# Shaping a minibinder against a restriction endonuclease

The target was a restriction endonuclease from Micrococcaceae, or possibly one domain of it: MAADLAKVLRRLPDFIHVLQQRRPDWPIGEAIKDERELQVLVEALLRTLFDDVRPEDYTPSRGGANSRVDFVLPEVGVVVETKMTRETMSAKKLGEELLVDAGRYPAHPNCEAVVAYVYDPDKRLQNPRGIERDLTQMTGSGIAFFCVIS

The starting design was a 76-residue helical minibinder: MSEKEMEEALERLLEEGDEESANEVARIIREYAEEDFSSEGKEMLEEADEAVEEGDIDEAVRILIILAMAFMAINQ

Predicted starting complex, target first:
């Protein structure tokens, strides 16, 4: 399930692009401008598949800055983190942020896998497939970690 | 098979955005995947059908794009 979700998320910009061309007047067809708008779309997708989708306001605090997760899916033991690239985000900074988040995910009960989705519509990251490979197998706690950049 | 059929139906939905293309996506979901959707996902499918019946095809298309994406996650 986590790997299948990652595959769909990798195609998300293709779907958004076609919507922008075909239905430019729809909210979903407008350019996603920040992480909040991205989270709304990702939440809608998750809720079609899972009865129990717990947004970050539902998640216990772990302490430490920027340690919030976006969604918890207890039915399958998956945590979903979403990020959108910004002008100041380098591949190194992205990796550092995801590593910090990965170290905090074991605080969630029954977490077996993490999907870290990075939405990069402006192609700010130069080698996204390489970054995905470097980050996807990076776990010291036995939790599967999937990085998906699209 | 069912993934390829959905990909083709989704392409038609995005290009045409009409009643026929909407009904095709809904049919594929019901035939292959509805039991795998959450309660909210099944409700969305009913809402898309209702939107088609009421002539609000744009609303039906918006819903069905999300469901088609979910369908492909299930069938990979």
């Amino acid at each position: 399930m986590a790997a299948d979700l990652a595959k769909v998320l990798r195609r998300l910009p293709d779907f958004i692009h076609v919507l922008q061309q075909r239905r430019p007047d729809w909210p979903i067809g407008e350019a996603i401008k920040d992480e909040r708008e991205l989270q709304v779309l990702v939440e809608a997708l998750l809720r079609t598949l899972f009865d129990d989708v717990r947004p970050e306001d539902y998640t216990p605090s772990r302490g430490g800055a920027n340690s919030r997760v976006d969604f918890v899916l207890p039915e399958v033991g998956v945590v979903v983190e979403t990020k959108m690239t910004r002008e100041t985000m380098s591949a190194k900074k992205l990796g550092e942020e995801l590593l910090v988040d990965a170290g905090r995910y074991p605080a969630h009960p029954n977490c077996e896998a993490v999907v870290a989705y990075v939405y990069d519509p402006d192609k700010r990251l130069q080698n996204p497939r390489g970054i995905e490979r470097d980050l996807t197998q990076m776990t010291g706690s036995g939790i599967a970690f999937f990085c998906v950049i699209s | 098979m069912s993934e390829k059929e959905m990909e083709e139906a989704l392409e038609r939905l995005l290009e045409e955005g009409d009643e026929e293309s909407a009904n095709e996506v809904a049919r594929i979901i019901r035939e292959y995947a509805e039991e795998d959707f959450s309660s909210e996902g099944k409700e969305m499918l009913e809402e898309a059908d209702e939107a088609v019946e009421e002539g609000d095809i744009d609303e039906a298309v918006r819903i069905l794009i999300i469901l088609a994406m979910a369908f492909m996650a299930i069938n990979q």

The site was a largely helical face of the target, with a hydrophobic stretch formed by V8, L12, F15, L19 and L49. The target's R22, R23 and W26 lay on one flank, and its R47, T48 and D51 on another. The binder laid helix 4 across this face, with further contacts from helix 1 and the region leading into helix 3.

All structures here were computed, and every reported effect rests on a prediction of the interface, with nothing measured. Each mutant carried replacements in the binder and was compared with the incumbent, the best design up to that point.

## The tip of helix 1 and the patch around target L49

E16→Y changed a helix 1 residue whose backbone hydrogen-bonded to the target's R22. What this did to predicted binding, relative to the starting design, was essentially nothing, and it was not kept. Y16 had no stable contact with the target, while the binder's Q76 came to rest against target D4. The glutamate side chain probably contributed little.

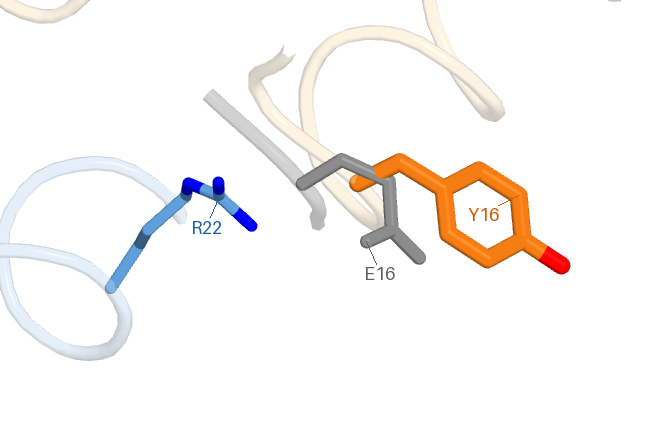
E16→Y is shown near target R22, with the old side chain in gray, the new one in orange and the target in blue. These views use one predicted model apiece and draw its polar contacts as dashes; a bond that most other predictions lack is treated as absent in the text.

I74→L altered a helix 4 residue that lay against the target's L49. It made the design an equivalent binder in the prediction, so I74 stayed. Leucine met the same partner, suggesting that either branching pattern could supply this hydrophobic contact.

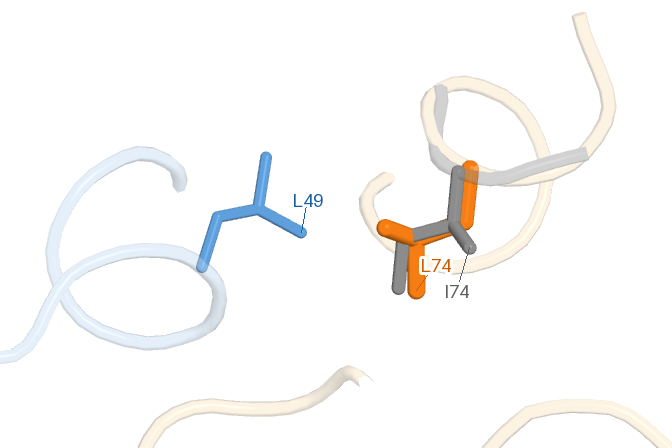
I74→L is shown beside target L49.

The next mutant combined E15→W, G41→S and A70→Q. The backbone of E15 had bonded to target R22, G41 had grazed target R47 and T48, and A70 had sat against target L49. With these replacements, the binder was expected to bind far less avidly, and they were dropped. The mutant could not be placed reliably on the target, leaving no new contacts to read. A long, polar glutamine may have fitted badly where alanine met leucine, but the three effects could not be separated.

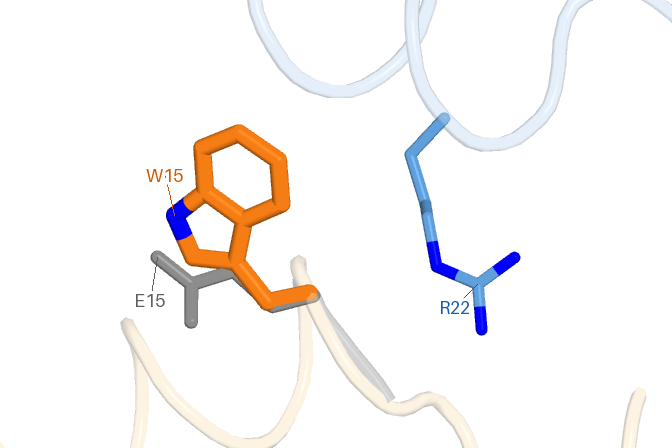
E15→W is shown near target R22, with the mutant overlaid on the incumbent's pose.

## Along helix 4

I57→W, D58→E and A73→V came together. I57 had made no lasting contact, D58 had formed a salt bridge with target R23 and touched target W26, and A73 had touched target V8. Their effect on predicted binding was to improve it greatly, and this mutant became the incumbent.

W57 now met target W26, E58 lay against target W26 and P27 without the salt bridge, and V73 reached target M1, L5, V8 and L49. Elsewhere, the binder's L14 and E15 lost backbone bonds to target R22, its E16 gained one to target R23, its R62 met target I28, and its F37 shifted from target L49 to T48. Aromatic contact at one end of the helix and fuller hydrophobic packing at the other plausibly helped, although no single replacement could be credited.

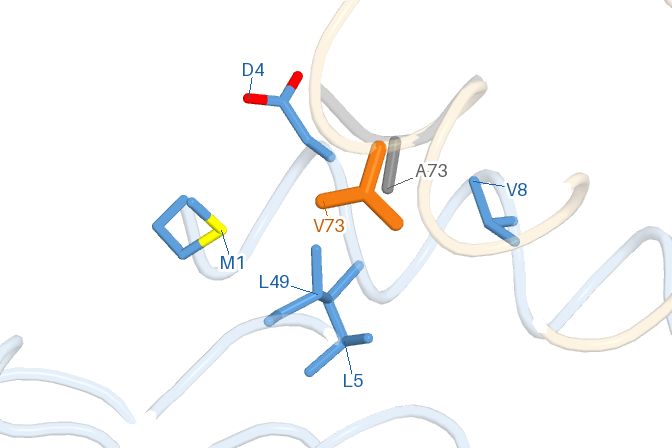
A73→V is shown among target M1, D4, L5, V8 and L49.

I66→H replaced a side chain resting on the target's L41 and A44. Relative to the incumbent, it made the design a much poorer predicted binder and was discarded. H66 touched target A44 and L45 and hydrogen-bonded to target T48 and the A44 backbone. However, the binder's W57, E58 and M69 lost contact with target W26, P27 and V8, respectively. Accommodating a polar ring may have unsettled the whole helix, a cost that new hydrogen bonds need not repay.

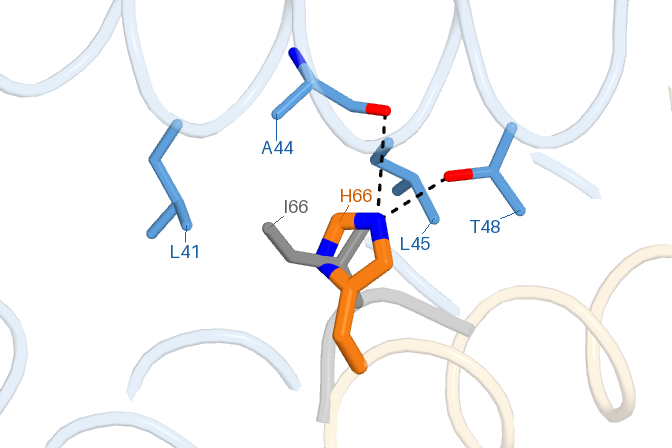
I66→H is shown with target L41, A44, L45 and T48.

I65→F changed the neighbouring residue, which had touched target L19. With it, the binder was predicted to bind more avidly, and the replacement was carried forward. F65 kept that contact and added target F15, I16 and I28. The binder's L14 also gained target F15 and its E15 backbone bonded to target R23, while its M69 lost target L45. The broad ring probably filled hydrophobic space that isoleucine had left open.

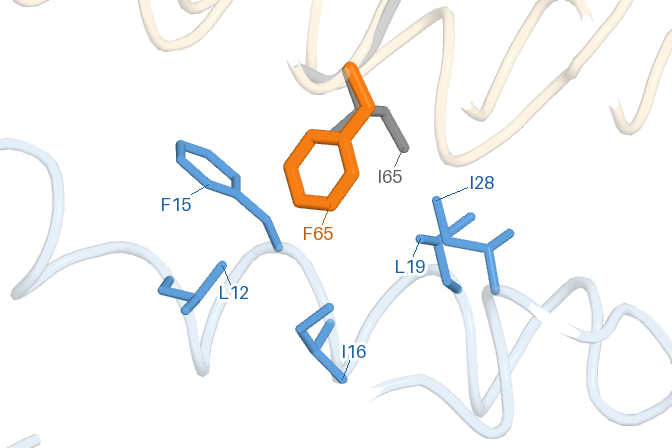
I65→F is shown among target L12, F15, I16, L19 and I28.

## The N-terminus and helix 1

M1→S replaced the binder's first residue, which had no persistent contact with the target. Its effect on computed binding was to improve it, and it joined the incumbent. S1 made no stable contact either, and the binder's V73 lost touch with the target's own M1. The contacts did not explain this gain.

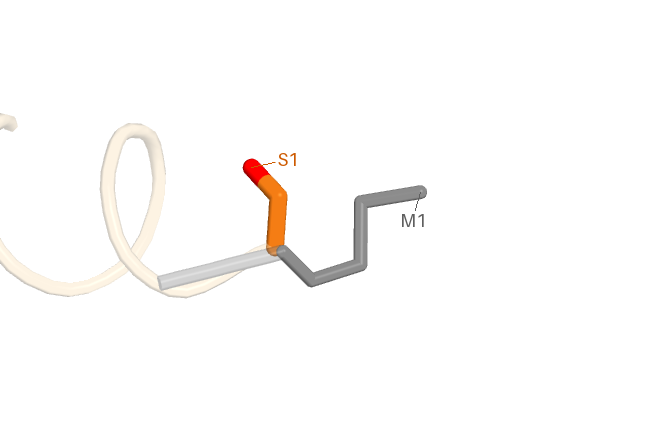
The binder's M1→S is shown, with no target residue near enough to draw.

E15→I changed a residue whose backbone now bonded to target R22 and R23. The modelled result was a binder equivalent to the incumbent, which stayed in place. I15 kept the backbone bond to target R23 and leaned against R22 instead of bonding to it. A contact made through the backbone can survive a change of side chain, which may explain the tolerance.

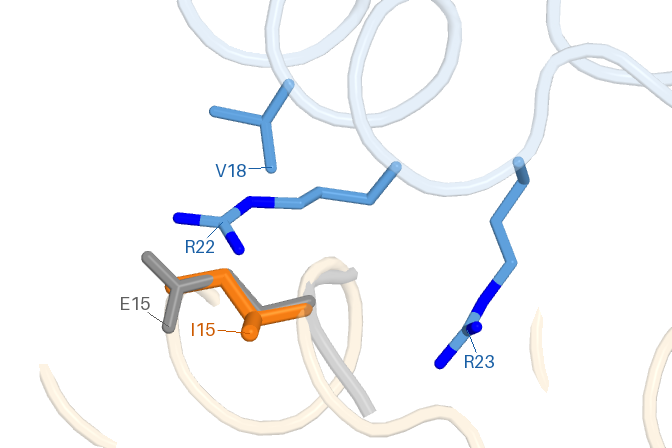
E15→I is shown with target V18, R22 and R23.

## Around target T48 and across the hydrophobic face

S38→M, E40→M and A70→L were tried together. S38 had hydrogen-bonded to the backbone of target R47 and T48 and touched target F50 and D51. E40 had lain against target R47, and A70 against target T48 and L49. With this set, the binder was expected to bind much less avidly, and it was rejected. No dependable binding arrangement emerged. Methionine lacks serine's hydrogen-bonding hydroxyl, and leucine needs more room than alanine, but any of the three replacements could have contributed.

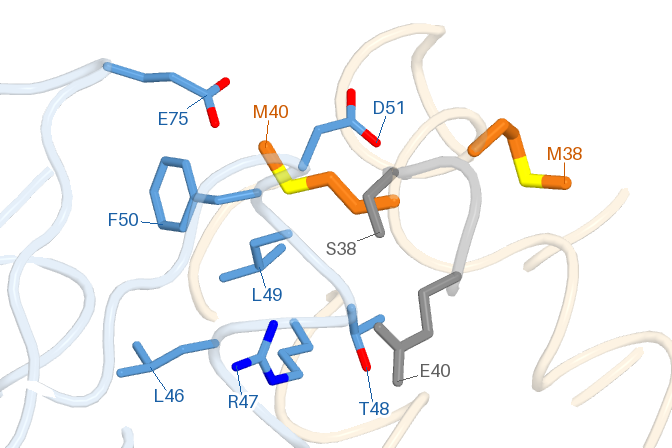
S38→M and E40→M are overlaid on the incumbent's pose near target R47, T48, L49, F50 and D51.

Another mutant joined L10→F, I66→Q and V73→Y. L10 had contacted target F15, I66 target A44, and V73 target D4, L5, V8 and L49. What the combination did to predicted binding was reduce it, so the incumbent stood.

F10 only brushed target L19, Q66 still met target A44, and Y73 added target M1 and F50. Helix 1 contacts also rearranged: the binder's L14 left target F15 for R22 and R23, and its E15 traded backbone bonds for a salt bridge with target R22. Poorer packing at position 10, or polarity at 66 as with histidine earlier, may have outweighed the wider reach of tyrosine, if that reach helped at all.

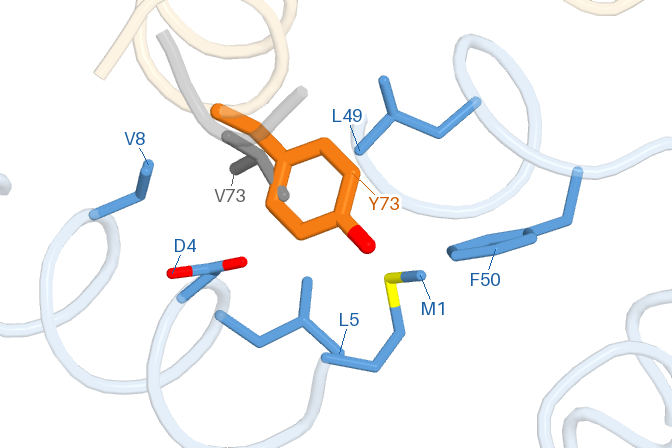
V73→Y is shown among target M1, D4, L5, V8, L49 and F50.

F37→R altered a loop residue that rested on target T48. It made the design a far poorer binder by prediction and was not retained. The binder's position on the target became uncertain. Because this replacement stood alone, the loss could be assigned to position 37. The phenyl ring may have braced the loop against the target in a way that a flexible, charged arginine could not.

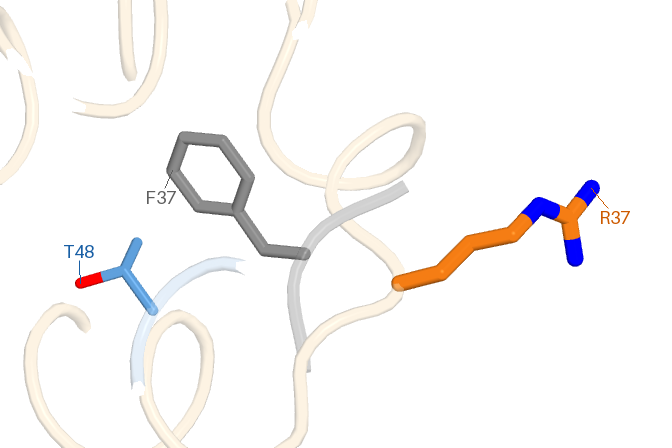
F37→R is overlaid on the incumbent's pose beside target T48.

L67→V shortened another side chain touching target T48. With it, the binder was expected to bind about as before, and L67 remained. V67 still reached that threonine, and the binder's F37 picked up target L49. A smaller aliphatic group apparently sufficed here.

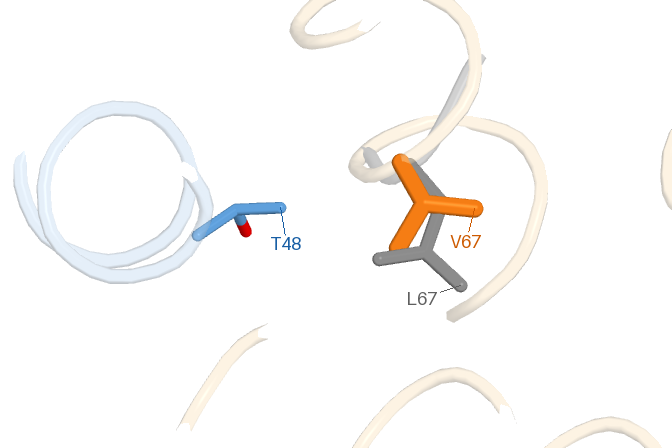
L67→V is shown beside target T48.

E7→R, M69→I and A70→I formed the next mutant. E7 had made a salt bridge with target R11, M69 had nestled against target V8, L12 and F15, and A70 had met target T48 and L49. The effect on modelled binding was to reduce it sharply, and none was kept. There was no trustworthy complex to inspect. Repulsion between arginines, loss of methionine's reach and crowding at position 70 were all plausible causes.

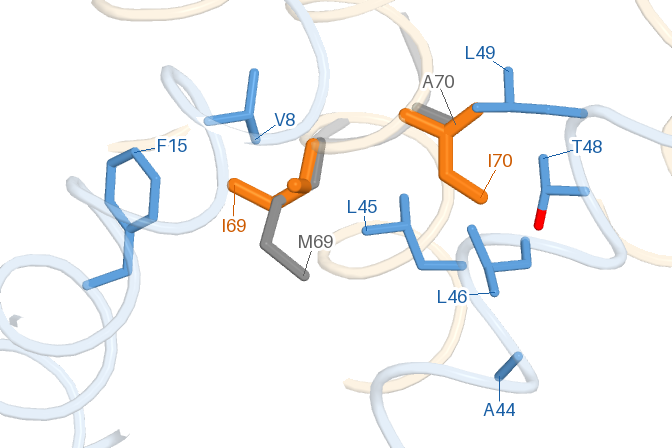
A70→I and M69→I are overlaid on the incumbent's pose near target V8, F15, A44, L45, T48 and L49.

## The polar rim

S39→G removed the side chain from a helix 3 residue whose backbone bonded to target D51. It gave an equivalent predicted binder and was not adopted. G39 preserved the bond, so the serine side chain was probably dispensable.

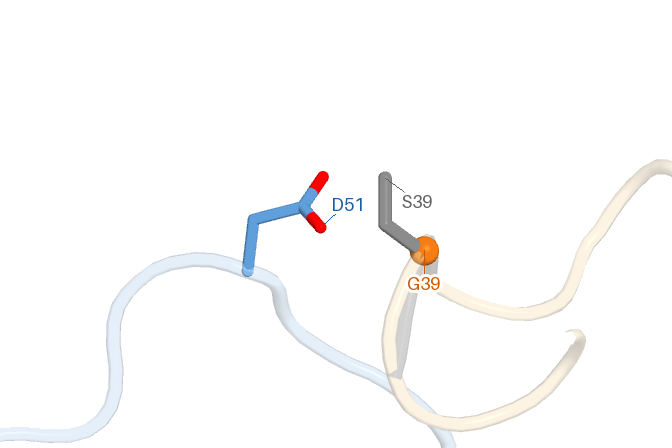
S39→G is shown beside target D51.

E16→D shortened a residue whose backbone bonded to target R23. With it, the binder was predicted to bind much as before, and E16 stayed. D16 made the same bond. Together with the earlier tyrosine, this suggested little side-chain preference at the position.

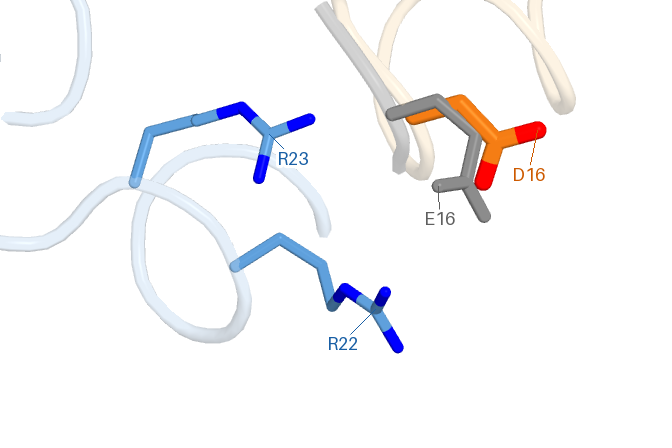
E16→D is shown near target R22 and R23.

E16→Y was then combined with A70→Y and Q76→Y. The E16 backbone had bonded to target R23, A70 had touched target T48 and L49, and Q76 had touched target D4 and K7. What this mutant did to predicted binding was reduce it greatly, and it was set aside. It could not be positioned with any certainty. Since E16→Y alone had been neutral in the starting design, suspicion fell on the other two replacements, especially the bulky ring at position 70.

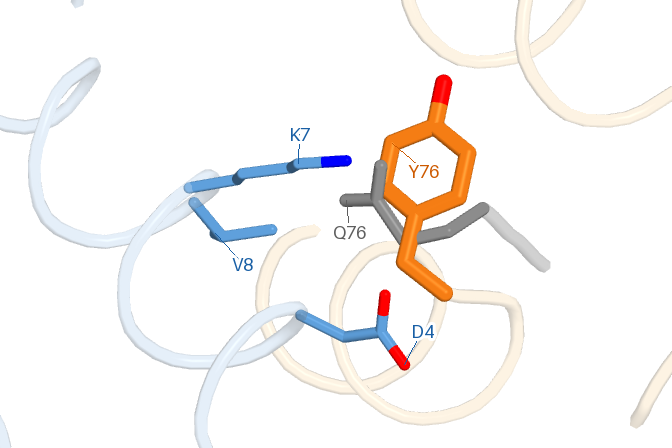
Q76→Y is overlaid on the incumbent's pose near target D4, K7 and V8.

## The whole interface

The best design overall carried M1→S, I57→W, D58→E, I65→F and A73→V: SSEKEMEEALERLLEEGDEESANEVARIIREYAEEDFSSEGKEMLEEADEAVEEGDWEEAVRILFILAMAFMVINQ

It was predicted to bind far better than the starting design, and its interface was modelled with confidence.

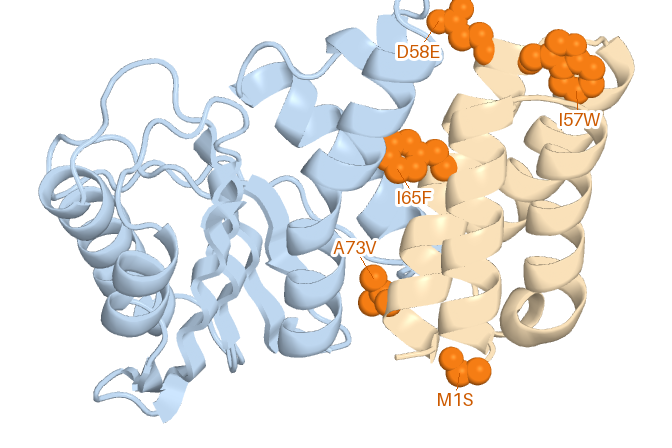
The whole complex is shown with the target in pale blue, the binder in pale orange and the side chains that differ from the start as orange spheres.

The predictions favored a hydrophobic face on binder helix 4. This meant an aromatic ring at 65 against target F15, I16, L19 and I28, isoleucine at 66 beside target A44, and leucine or valine at 67 against target T48. The binder's W57 and E58 near target W26, and its V73 near target V8, were favored as a group. Serine at binder position 1 was preferred for no evident interface reason.

Around this core, the favored design kept its F37 against target T48, its S38 bonded to the target backbone, its L10 and M69 against target F15, and its E7 paired with target R11. Of these, only F37 was tested alone. Binder positions 15, 16 and 39 bonded through the backbone and tolerated the single replacements tried.

The predictions argued against arginine at binder position 37 and polar residues at 66, most clearly histidine. They also pointed toward keeping position 70 small, since every mutant that enlarged it fared far worse, although each carried other replacements too.